The target is a JAB domain-containing protein from Micromonosporaceae, possibly just one domain of the full protein. The site is mostly loop, flanked by helices, and offers a nanobody a mix of aromatic side chains, charged groups and exposed backbone. Every structure and binding effect described here comes from prediction rather than measurement.

Target sequence: MMSEYPSPAQLALVYAHAADAYPVECCGFIRASDVRRCVNVLDELHRARPAEYRTAATGYAFGVADLRELSDSFDSDDPVRVVYHSHPDVGAYFSAEDARYAVFEGQPVHPVDHLVVDATAEGVRGARLFRFDPAIGAYAAAATYDAPHPAVLP

Starting nanobody: DVQLVESGGGLVQPGGSLRLSCAASGDTFSLLSMGWYRQAPGKQRELVATITSYGITKYADSVKGRFTISRDNAKNTVYLQMNSLRPEDTAVYYCNAILRPASVSRYNYWGQGTLVTVSS

Folding the sequences together gives this model.
Amino acid sequence: MMSEYPSPAQLALVYAHAADAYPVECCGFIRASDVRRCVNVLDELHRARPAEYRTAATGYAFGVADLRELSDSFDSDDPVRVVYHSHPDVGAYFSAEDARYAVFEGQPVHPVDHLVVDATAEGVRGARLFRFDPAIGAYAAAATYDAPHPAVLP
Amino acid sequence: DVQLVESGGGLVQPGGSLRLSCAASGDTFSLLSMGWYRQAPGKQRELVATITSYGITKYADSVKGRFTISRDNAKNTVYLQMNSLRPEDTAVYYCNAILRPASVSRYNYWGQGTLVTVSS
């Protein structure tokens, strides 16, 4: 089943972000109007509280301004449809941790799909989309995307 | 940091009503998913009601139709309107809030609790 988001053009932008950020996780938003690269602030959080937070190599975090943009979008004409992040060297799966933190008491924390990008030292290998299924109270795989063709670099 | 302060608990007769309030400090209220939990003596803490940052509500079966959770972003406050109270509703009621900045953790905030006693 093909998802309206990301479009092929949007996916290419996400793949570029994941490649640029490697070997750390990237994160960002997809809406009808754009793909917005966010800053992964997890290394900053880790430096402040190393016992509480992992590094950006194994996780991601949005800053407060980006979380506010995400939240405000849902009251707008152009809501965020997909939150994306990349997994350096571990594959495009939705981990048990991802699932635990994406759902609060049987509801999505944010009403969005999640796109996970498989990033490696040799390049991006593809991505998988996960959508909340209210019948099971959890995110489930909804689409799979191939690795990019060699980029037509700008 | 977010601090949560509950109010509105007290003693009420069966069939009565109470409105609990939970005021949140700081400027992140609109980002919070929030809930009410309760703990009766000798029992585990249980979910009563939740409301997401975007307004979707959920209720425990035991309170559906009697309790209503709501939020007022202008006042940084979540409410629990409790109607048709029963002795079984007697508990300490706790406000909870979740802020999710990261895939690998979330901030989880709890109030100190407010006692509701429903007795004949």

Numbering runs sequentially along each chain, not by an antibody scheme. At the outset, CDR1 lies against target L67 and R68, CDR2 and the nearby framework meet the target's F104–P111 loop, and CDR3 runs along target Y60–F62, also reaching target Y53 and Y101. Each step makes substitutions in the binder's parent sequence, the best one so far.

The first step, P101→Y in CDR3, is predicted to be tolerated, with no real change, and the parent sequence stays. The proline makes a backbone-to-backbone hydrogen bond with target F62, whereas the tyrosine packs against target A61 and L67. The new packing may simply offset the lost bond.

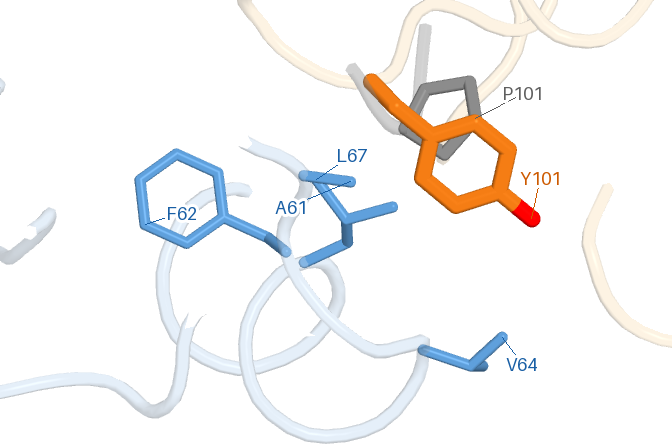
P101→Y near target A61, F62 and L67, with the old side chain gray, the new one orange and target residues blue. In every panel, a dashed line is a polar contact in that particular model; the text goes by what most predictions agree on, which may be fewer bonds.

T28→R in CDR1 with A102→P in CDR3 is predicted to bind far worse, and both are dropped. T28 only grazes target V64 and R68, while binder A102 rests on target A61. The variant has no reliable pose. Arginine might be repelled by target R68, or proline might distort the backbone between two hydrogen-bonding residues, but the effects cannot be separated.

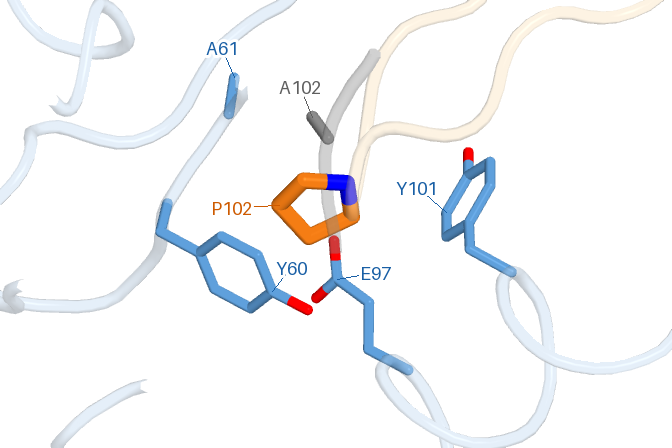
A102→P beside target Y60, A61 and Y101.

Y54→E in CDR2 is predicted to be severely damaging and is not kept. The tyrosine hydrogen-bonds to the backbone of target P108 and packs against target H110 and P111. The glutamate variant cannot be placed with confidence, probably because a flexible, charged side chain is a poor replacement for the ring on that surface.

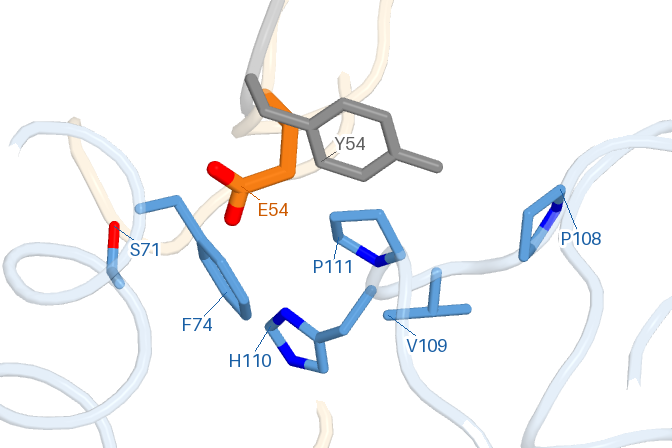
Y54→E near target P108, H110 and P111.

With T50→N, also in CDR2, the nanobody is predicted to bind worse, so threonine stays. T50 packs against target F104 and E105. The variant's pose is uncertain, but a compact, branched side chain plausibly fits beside the phenylalanine better than a polar amide.

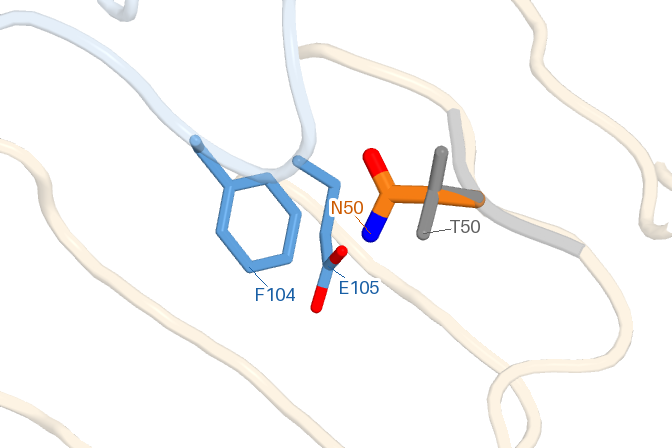
T50→N beside target F104 and E105, with the variant laid onto the earlier design's pose.

The next step combines T50→F and Y54→K in CDR2 with R106→G in CDR3, and is predicted to be damaging. No dependable complex emerges, and none is retained. Besides replacing both CDR2 side chains just discussed, it removes an arginine that packs on target Y101 and hydrogen-bonds to the backbone of target R100 and V103. Any of the three could be responsible.

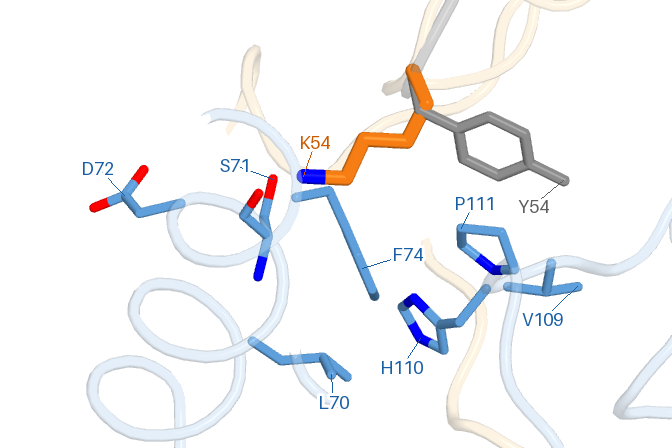
Y54→K near target V109, H110 and P111, with the variant laid onto the earlier design's pose.

S105→R in CDR3 is predicted to bind worse and is set aside. The serine makes only glancing contact with target Y53 and Y101, so there is little to lose. Without a trustworthy pose, one can only suspect that a long, charged side chain is awkward beside these rings.

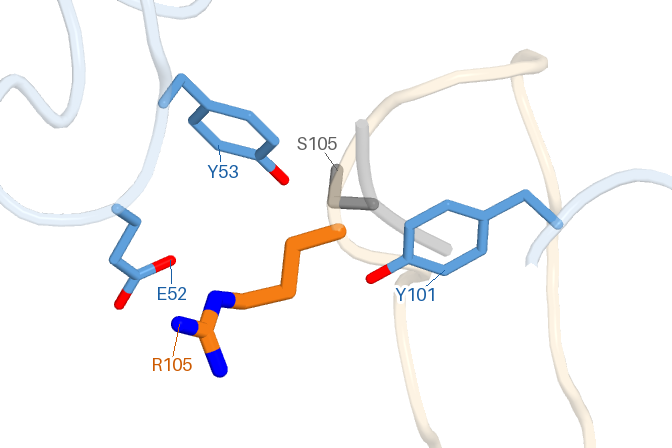
S105→R near target E52, Y53 and Y101.

Together, S30→T and S33→N in CDR1 and S103→R in CDR3 are predicted to be damaging, leaving the parent sequence unchanged. S30 brushes target R68 and S71, S33 lies against target F104, and S103 packs on target Y60 while hydrogen-bonding to its backbone. The last two serines may occupy tight spaces, though the variant's placement is too doubtful to tell.

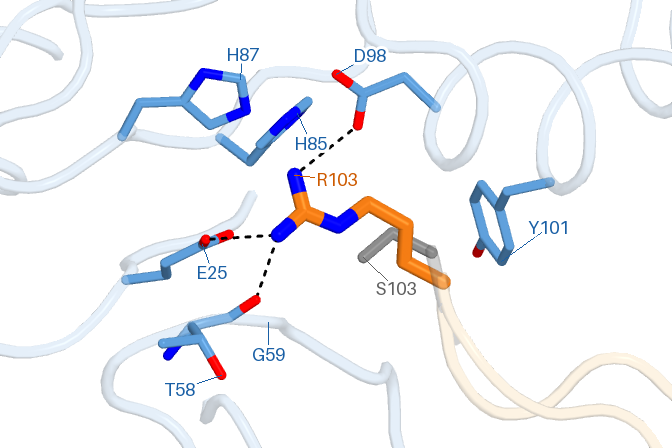
S103→R with target G59, H87, D98 and Y101 among its surroundings.

The CDR3 pair R100→L and S105→L is predicted to bind better and becomes the parent sequence. Binder L100 keeps the arginine's packing against target Y101 and V109, without the charge. L105 packs against target Y53, which the serine hardly reached. Both put hydrocarbon against largely nonpolar surfaces, a reasonable explanation, although their separate shares are unknown.

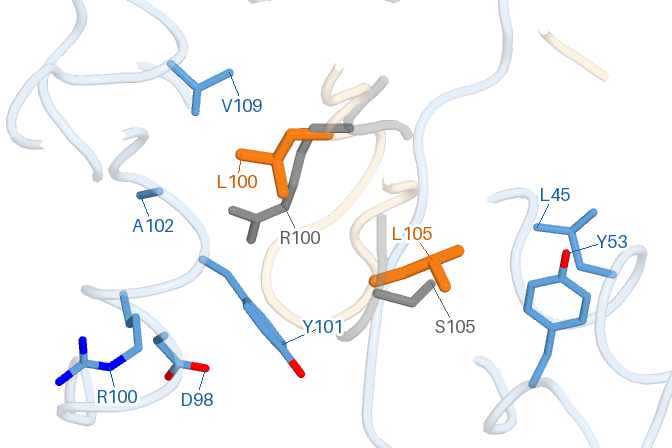
R100→L and S105→L near target Y53, Y101 and V109.

L100→Y, at one of those same positions, is predicted to be advantageous and is carried forward. The tyrosine retains target Y101 and V109 and adds target F104, suggesting that a broad ring covers this aromatic patch more fully than leucine. Elsewhere, binder Y54 gains packing on target P108, and binder K58 gains packing and a salt bridge with target E105.

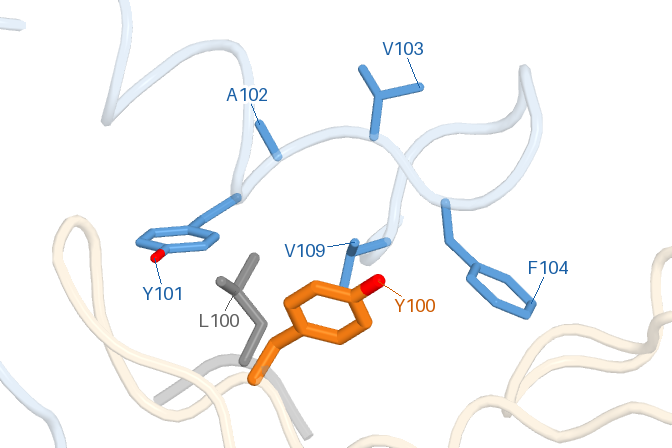
L100→Y among target Y101, F104 and V109.

With S33→R in CDR1 plus S103→R and L105→Y in CDR3, the design is predicted to bind much worse and is discarded. In the parent sequence, S33 contacts target F104, S103 target Y60 and D98, and L105 target Y53. All three become bulkier and no convincing pose results, so crowding is plausible but cannot be pinned on one substitution.

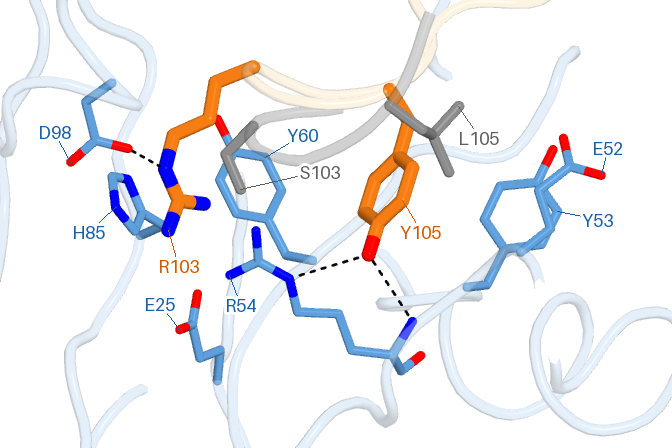
S103→R and L105→Y near target Y53, Y60 and D98.

S30→P in CDR1 with A102→L in CDR3 is predicted to be strongly damaging, and neither is adopted. Proline, which has no backbone NH, loses the backbone hydrogen bond that S30 now makes to target S71. Leucine keeps the alanine's contact with target Y60 but exchanges target A61 for F62 and H110, perhaps displacing the loop. Framework Y37 also loses its hydrogen bond to target E105.

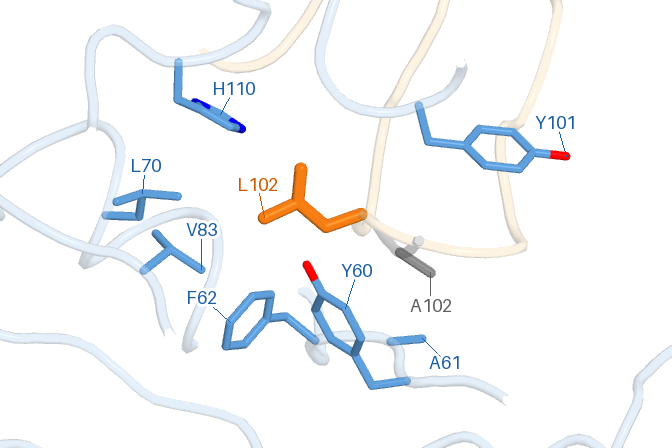
A102→L near target Y60, A61, F62 and H110.

Y107→F in CDR3 is predicted to be neutral, and the parent sequence keeps its tyrosine. A hydrogen bond to target Y53 gives way to packing on the same residue, so the hydroxyl looks dispensable. Binder S103 regains a hydrogen bond to the backbone of target Y60, while Y37 loses its bond to target E105, evidently at no net cost.

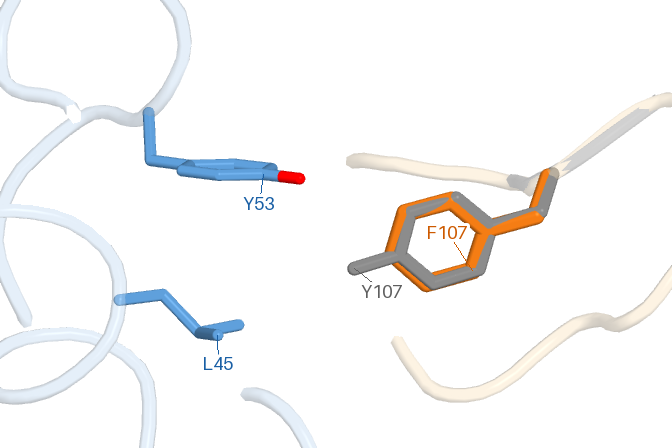
Y107→F beside target L45 and Y53.

Two CDR3 substitutions, I98→V and A102→H, are together predicted to bind worse and go no further. The shorter valine nearly loses the isoleucine's contact with target F104. Histidine hydrogen-bonds to target Y60 and packs on target Y60, F62, A102 and H114, but leaves A61. More contacts need not mean a better fit, though the cost could lie with either change.

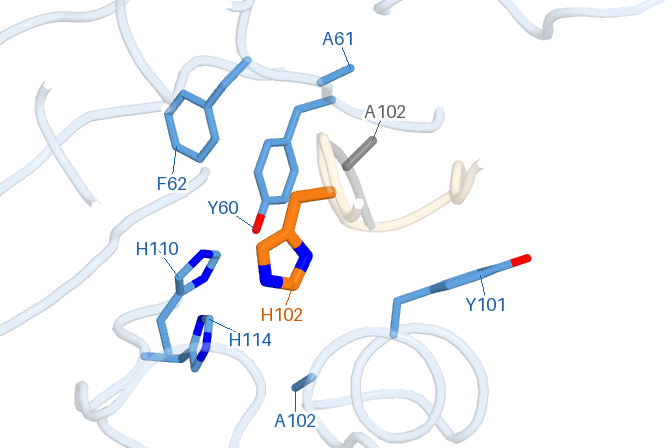
A102→H among target Y60, F62, A102 and H114.

S30→N in CDR1 with I51→L and T52→I in CDR2 is predicted to be very damaging, and the set is rejected. Asparagine preserves the backbone bond to target S71, and position 51 loses only a faint touch on target F104. I52 keeps the threonine's contact with target Q107 and adds F104, while binder Y54 gains target V109. These contacts do not explain the result.

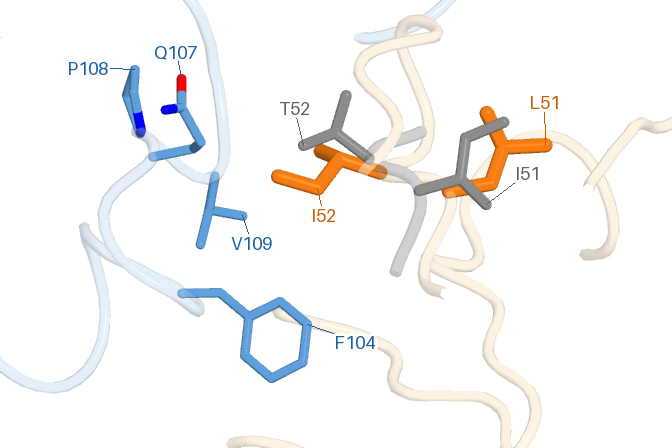
T52→I and I51→L near target F104 and Q107.

Pairing L31→Y in CDR1 with L105→S in CDR3 gives a design predicted to bind far worse, so both leucines remain. The tyrosine extends the contact from target L67 to R68 and S71, while the serine gives up most of the packing on target Y53, and Y37 loses its bond to target E105. The result fits a useful role for L105, but the larger ring at 31 may also contribute.

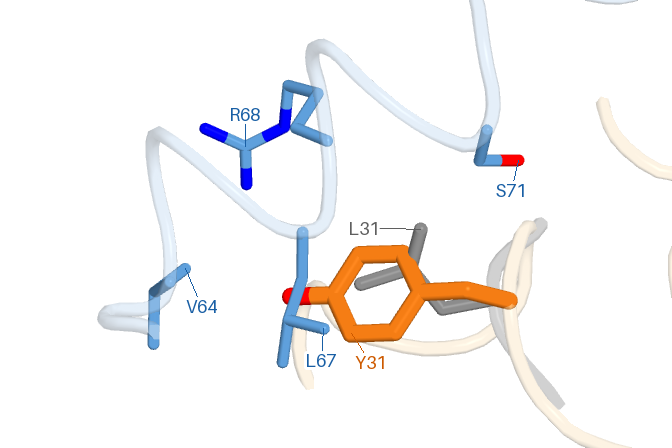
L31→Y beside target L67, R68 and S71.

I56→S in CDR2, with V104→T and R106→K in CDR3, is predicted to bind better, and all three enter the parent sequence. Where isoleucine packed on target Q107, serine hydrogen-bonds to it through both backbone and side chain, a natural match for an amide. T104 keeps target R54 but loses G59, and K106 stays on target Y101. Binder S103 regains a bond to the backbone of target Y60, while Y54's packing on target P108 and K58's packing and salt bridge with target E105 disappear. The new hydrogen bonds may explain the gain, but no substitution is isolated.

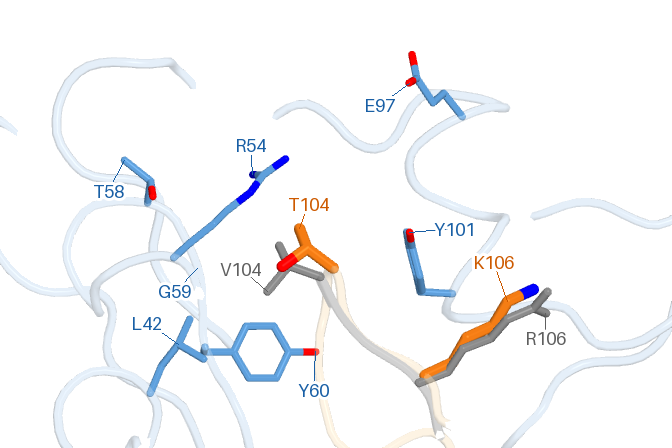
V104→T and R106→K near target R54, G59 and Y101.

S33→V in CDR1 is predicted to be damaging, and serine is retained. Both residues pack on target F104, but the neighbors rearrange. Binder L47 and K58 gain contacts with target E105, including the salt bridge, while Y37 and T50 lose theirs and T52 loses target Q107. Anything larger than serine here may nudge the target loop out of position.

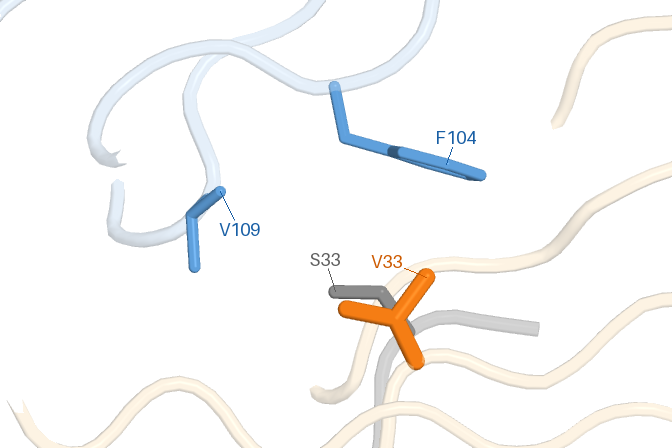
S33→V beside target F104 and V109.

The best design overall carries I56→S, R100→Y, V104→T, S105→L and R106→K. It is predicted to bind far better than the starting nanobody, with a confidently modelled interface.

Final nanobody: DVQLVESGGGLVQPGGSLRLSCAASGDTFSLLSMGWYRQAPGKQRELVATITSYGSTKYADSVKGRFTISRDNAKNTVYLQMNSLRPEDTAVYYCNAILYPASTLKYNYWGQGTLVTVSS

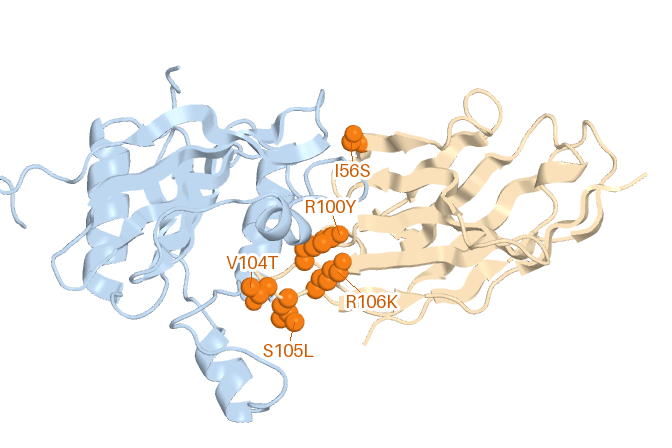
The final complex, with the target pale blue, the binder pale orange and the side chains that differ from the start as orange spheres.

Against this target, the predictions favor covering the patch formed by target Y101, F104 and V109 with an aromatic residue at binder position 100. Around target F104, they favor a small serine at binder 33, threonine at 50 and, less certainly, isoleucine at 98. Binder 54 appears to need a ring like tyrosine's against target P108, H110 and P111. Target Y53 is well served by leucine at binder 105 and either tyrosine or phenylalanine at 107, and target Q107 by a small hydrogen-bonding residue at 56, though 105 and 56 improved only alongside other changes.

The remaining support comes from binder 101–103, whose backbone pairs with target Y60 and F62, and from binder D27 and L31 against target R68 and L67. The predictions argue against charge at binder 54, asparagine at 50, arginine at 105 and extra bulk at 33. Replacing binder A102 or S103 also looks risky, although those changes were only tried in combination. A salt bridge to target E105, or a longer list of contacts, is not in itself a sign of better predicted binding.